Mutating a minibinder against a Roseivivax Hpt domain

Our target was an Hpt domain-containing protein from Roseivivax, possibly just one domain of it: MAPISMLAPQEPARLDIEILSDLYGDMGPSAAEEAVCRAMEELALRLAEAERAFRGDDWLELGNGLRRVTAIARQIGMVGLVRVARDCRACLEAGDSVALAATLARLLRTGEKSLLALWDRPGLLP

We started from this 77-residue minibinder: NRRRLRFQHRRLLVMIELIRRQGKQLYSFKKAIKKAEEGGGEEKVKKLKKEYARYSRANKRELREKLKEVDEEEEAQ

Structure prediction before any mutation:
């Protein structure tokens, strides 16, 4: 496999604070906290299900899961995770099973780091 | 590789459990706060907020410990 050395730098666990700030402003702090917590749970579930779908060669469910991960990540400002999910979806659509496994591993790692970054962020969840 | 993915899956399962616990605690906390506010209990509201903060910090500590356990189990294999 050829090295991928010319891709633009990405911050995999990057959170877009403007998106989060807008969410809190639009919903109010109390409702936003609940929405973020529910989104984190759904995201973690979808990531785990994506691994399970990949392991079981369930490409339809994997594709559905990746689209769901993308949507959730965008809603809560996980912009780095959105980019990795897009790469993973492209590999799935291309039928490149080696690249798919690699990008899925990156997705799960980035997803975990993004969830931890959000969980540890001061002022978001006490 | 598939072993790496299974390891990451196990870490996610731990995170799901703790995120769910946090969500249930947040829900219970907000119901108790609303009831205390209706009763005019500013001191009780302040106490409830401190209690929730304590539970939340404990959940974060437990998450770190459980993830460390998963990592140690993987390294032992």
């Amino acid at each position: 496999m050829a090295p991928i050395s010319m891709l633009a730098p990405q911050e995999p666990a990057r959170l877009d604070i403007e998106i989060l700030s807008d969410l809190y402003g639009d919903m109010g702090p109390s409702a936003a906290e609940e929405a973020v917590c529910r989104a984190m749970e759904e995201l973690a579930l979808r990531l785990a299900e994506a691994e399970r779908a990949f392991r079981g060669d369930d490409w339809l469910e994997l594709g559905n899961g990746l689209r769901r991960v993308t949507a959730i990540a965008r809603q809560i400002g996980m912009v780095g995770l959105v980019r990795v999910a897009r790469d993973c979806r492209a590999c799935l659509e291309a039928g490149d099973s080696v690249a798919l496994a690699a990008t899925l591993a990156r997705l799960l790692r980035t997803g975990e780091k993004s969830l931890l970054a959000l969980w540890d962020r001061p002022g978001l969840l006490p | 590789n598939r072993r790496r993915l299974r390891f990451q899956h196990r870490r996610l399962l731990v995170m799901i459990e703790l995120i769910r616990r946090q969500g249930k605690q947040l829900y219970s906390f907000k119901k108790a706060i609303k009831k205390a506010e209706e009763g005019g209990g500013e001191e009780k509201v302040k106490k409830l907020k401190k209690e929730y903060a304590r539970y939340s910090r404990a959940n974060k500590r437990e998450l770190r410990e459980k993830l460390k356990e998963v990592d140690e189990e993987e390294e032992a294999q």

The site was mostly helical. The binder's first helix ran from the target's hydrophobic F54, L104 and L108, past A48 and L45, to the acidic E33 and E34. Its second helix reached the target's W119 and terminal P126. All structures and binding effects here were computed, and none was measured.

We began with L5D/S56T. Carrying these mutations, the binder formed a far weaker predicted interaction than the starting design. Its L5 had nestled against the target's F54, L104, A105 and L108, whereas aspartate only grazed the target's R55. On the second helix, threonine lost the serine's hydrogen bond to the target's P126 backbone. A charge suits a hydrophobic patch poorly, though either mutation could have contributed.

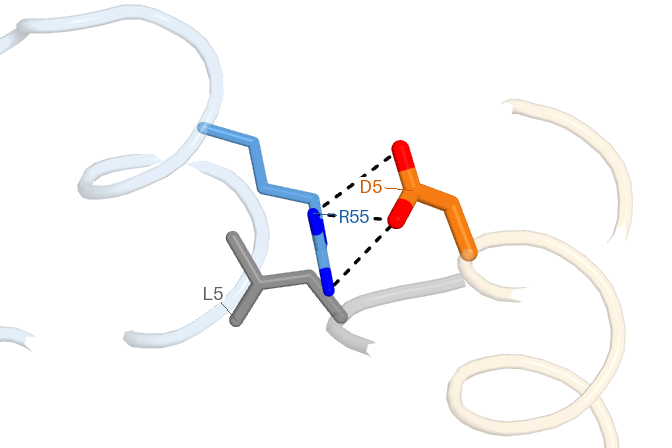
L5D near target R55, with the old binder laid onto the new pose, the old side chain gray, the new one orange and target residues blue. These views use one predicted model apiece and draw its polar contacts as dashes; the discussion ignores those that don't recur across predictions.

The predicted affinity conferred by R2A/L13F/K60F trailed far behind that of the start. The new F13 touched the target's A48, and F60 met its L116, W119 and D120. However, the binder gave up R2's salt bridge to target D57 and K60's hydrogen bond to the target's W119 backbone. Added packing apparently did not make up for what was lost.

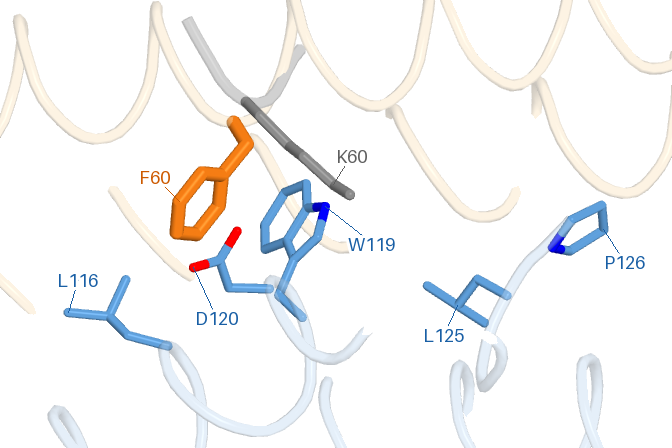
K60F beside target L116, W119 and D120.

For the L5M/R11Y/L12M variant, binding probably deteriorated sharply. The binder's L5 and L12 had supplied hydrophobic packing, and R11 had paired with the target's E112. Flexible methionines and an uncharged tyrosine may have been poor substitutes, but the variant could not be placed reliably, so its contacts offered no explanation.

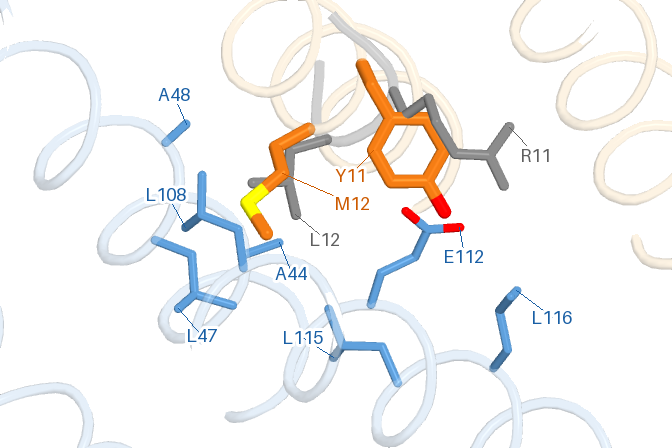
L12M and R11Y laid onto the earlier pose, near target L47, A48 and E112.

Bearing H9V/L63W, the binder was predicted to bind much less strongly. Its H9 had hydrogen-bonded to the target's E51 and A48 backbone, while valine, with no polar side-chain group, merely rested against E51. On the second helix, tryptophan kept contact with target W119 and added L116. The lost hydrogen bonds were a plausible cause, although not an isolated one.

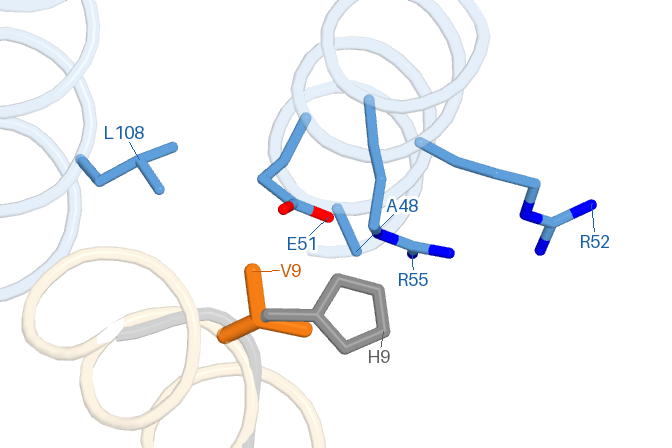
H9V among target A48, E51 and R52.

With L13D/K30H, the modelled interaction was stronger than that of the start. Binder position 13 made no lasting contact before or after. At position 30, histidine replaced lysine's salt bridges to the target's E33 and E34 with hydrogen bonds, and lay against both. A compact polar ring may suit this acidic spot, though an indirect effect of D13 was also possible. This became the best design so far, and both mutations were carried forward.

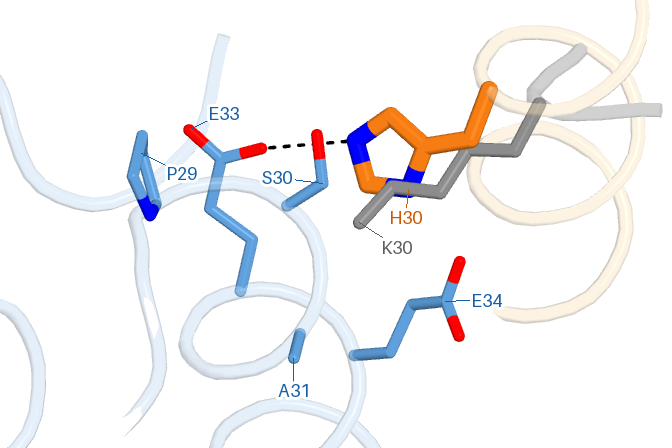
K30H beside target S30, E33 and E34.

The affinity computed for R20K/L63K/L67I fell far below that of the best design so far. The binder's K20 still touched target E41 but lost the salt bridge, while I67 lost a faint contact with target E112. Its K63 gained a salt bridge to target D120 but lay against L116 and W119. A charge beside those hydrophobic groups may have been costly.

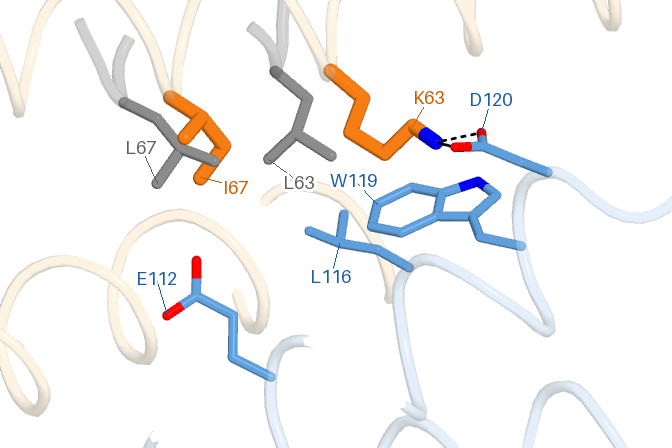
L63K and L67I with target E112, L116, W119 and D120.

For I16L/R20E/L63Y, binding probably stayed about the same, and the mutations were not kept. The binder's L16 still covered target A44 and L45, and Y63 still met target W119. Its E20, however, now faced the like charge of target E41. Either the old salt bridge mattered little or other changes compensated, such as a new hydrogen bond from binder Q22 to target W119.

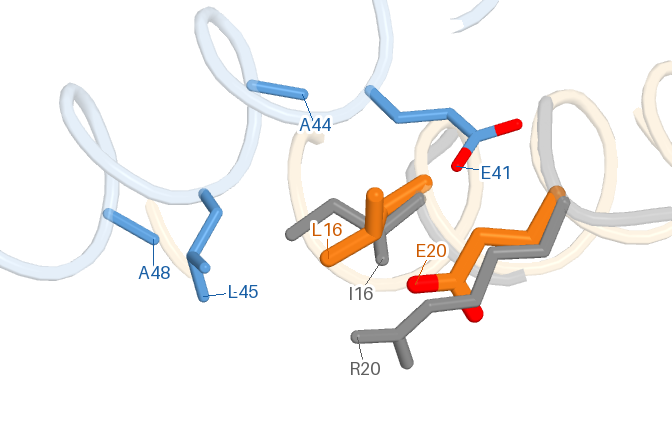
I16L and R20E near target E41, A44 and L45.

Bearing L12A/M15L, the binder was expected to bind far less strongly. Its L12 had reached the target's A44, L47 and A48, but alanine scarcely reached A48. Leucine at position 15 kept target E112 while losing L115 and L116. Both mutations thinned the hydrophobic contact along the first helix, so this variant alone could not separate them.

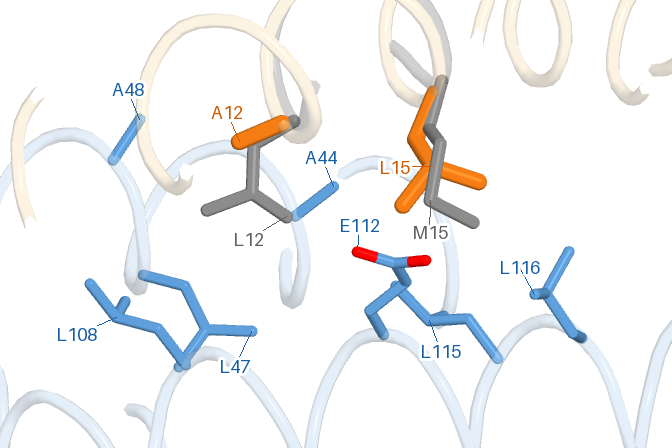
M15L and L12A with target L47, A48, E112, L115 and L116.

Carrying M15L/L67M, the binder formed a predicted interaction that roughly matched that of the best design so far, which stayed in place. Its L15 lay against the target's E112 and W119, and M67 only brushed target E112, as leucine had. Because M15L was tolerated here, L12A became the likelier cause of the preceding loss.

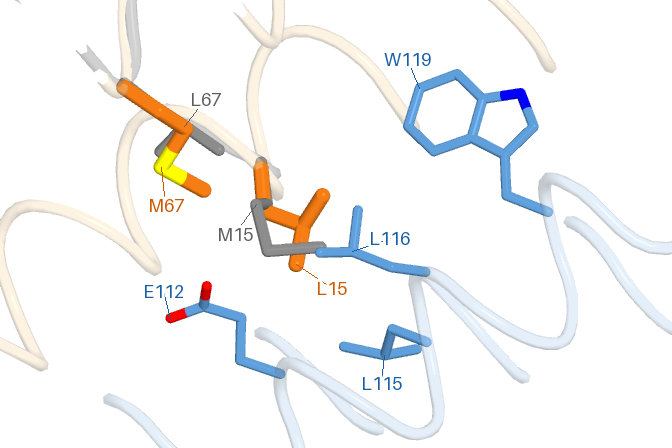
M15L and L67M near target E112, L115, L116 and W119.

The modelled affinity conferred by I16Y/I19G trailed that of the best design so far. Tyrosine kept contact with target L45 and traded A44 for E41. The binder's I19 had fitted against target M40, E41 and W119, and glycine left only glancing contacts. Glycine also tends to destabilize helices, making it a reasonable suspect, though the bulky tyrosine could have shared the blame.

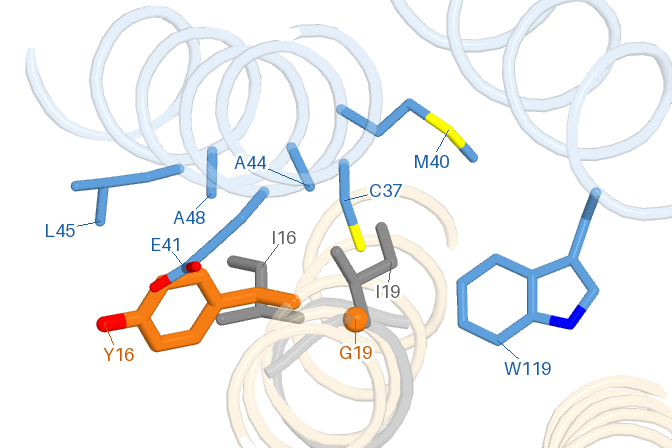
I19G and I16Y among target M40, E41, L45 and W119.

For N1D/L18K/L26A, binding probably persisted about unchanged, and nothing was carried forward. The binder's first residue let go of target A101, and A26 lost most of leucine's contact with target E33, E34 and P126. Its K18 still leaned on target W119, as lysine's long carbon chain allows. A new hydrogen bond from binder Y52 to target E33 may have offset the losses.

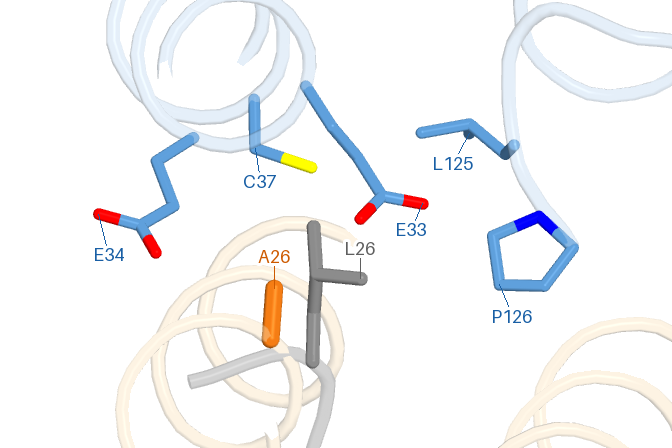
L26A near target E33, E34 and P126.

Bearing I16T/L18Q/R64Y, the binder was predicted to bind more strongly. Its T16 kept target L45 but lost A44, and Q18 stayed against target W119. On the second helix, R64 had made no lasting contact, whereas tyrosine lay against the target's L116 and D120 and hydrogen-bonded to D120. A ring tipped with a hydroxyl suits such a mixed surface, though no variant tested it alone. All three mutations joined the best design so far.

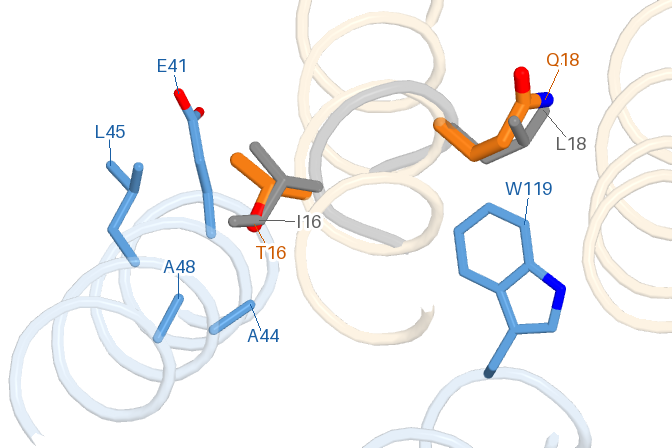
I16T and L18Q with target A44, L45 and W119.

Carrying H9S/M15E/K60L, the binder had a far weaker computed interaction than that updated design, and its placement was uncertain. We could reason only from the old contacts. Serine might not reach target E51, glutamate would bring a negative charge toward target E112, and leucine's side chain could not hydrogen-bond to the target's backbone at W119 and L125.

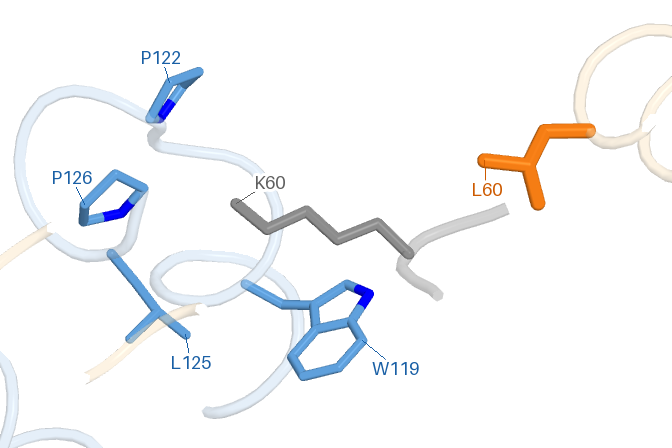
K60L laid onto the earlier pose, near target W119, L125 and P126.

The affinity expected from H9Q/I19F/K60Y fell far short of that of the best design so far. Again, no trustworthy arrangement emerged to explain it. Phenylalanine may have crowded the space by target M40 and W119, while the other mutations replaced hydrogen-bonding residues. Every variant altering binder H9 or K60 had fared badly, but always alongside other mutations.

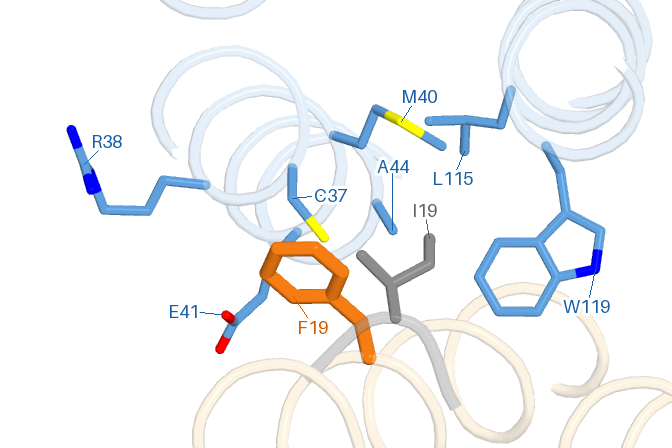
I19F laid onto the earlier pose, among target M40, E41 and W119.

For L12A/R20L, binding probably deteriorated greatly. Alanine lost the leucine's hold on target L47, A48 and L108, and L20 touched target E41 without a salt bridge. An earlier variant had tolerated losing that bridge, while both variants containing L12A fell sharply. That pointed again to the missing leucine.

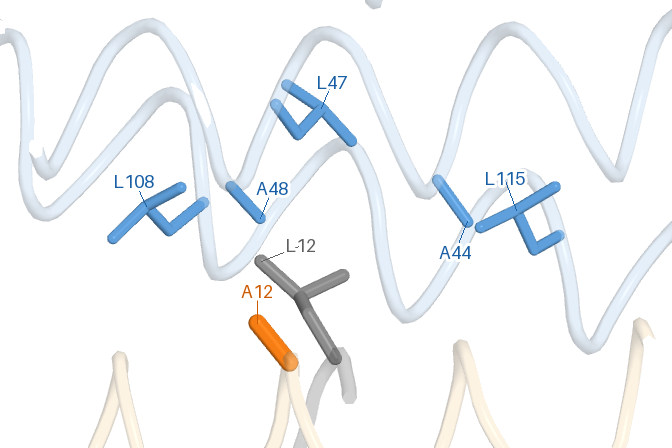
L12A facing target L47, A48 and L108.

Bearing L5G/R20Y/Y52N, the binder was predicted to bind less strongly. Glycine gave up leucine's contacts with the target's E51, F54, L104 and A105. The binder's Y20 met target E41 without pairing charges, and its N52 lost the hydrogen bond and most of the packing at target P126. Emptying the hydrophobic patch probably contributed, though the effects could not be separated.

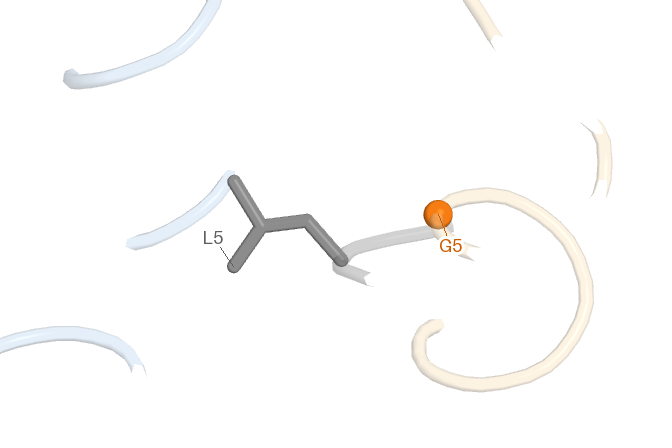
L5G with the old binder laid onto the new pose and no target residue close enough to draw.

The best design overall carried L13D/I16T/L18Q/K30H/R64Y. It was predicted to bind far better than the start, with a confidently modelled interface, and this was its sequence: NRRRLRFQHRRLDVMTEQIRRQGKQLYSFHKAIKKAEEGGGEEKVKKLKKEYARYSRANKRELYEKLKEVDEEEEAQ

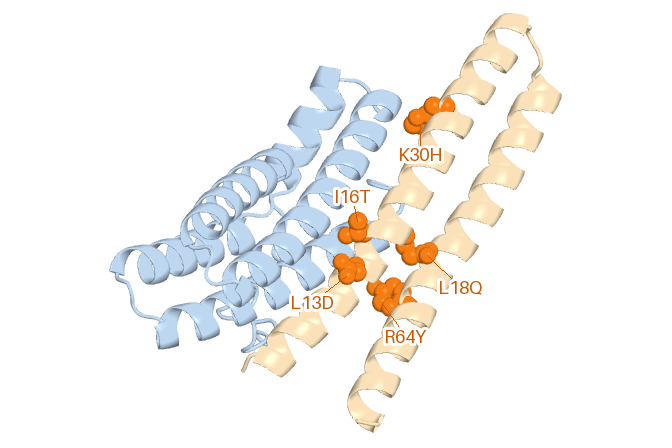
The final complex, with the target pale blue, the binder pale orange and side chains that differ from the start as orange spheres.

So what did this target want from a binder? The predictions favored a hydrophobic stripe along the first helix, with leucines at 5 and 12, methionine or leucine at 15, and isoleucine at 19. Around it, they favored hydrogen-bonding side chains: binder H9 by target E51, H30 by the target's acidic E33 and E34, and K60 by the target's W119 backbone. They also favored leucine or tyrosine at binder position 63 against target W119, and tyrosine at 64 against target L116 and D120. Binder positions 16, 18 and 26 appeared more forgiving.

The predictions argued against shrinking binder residues 5, 12 or 19, placing charges at 5, 15 or 63, and replacing H9 or K60. Since mutations always came in groups, each of these preferences remained an inference, with the clearest case for keeping the binder's L12.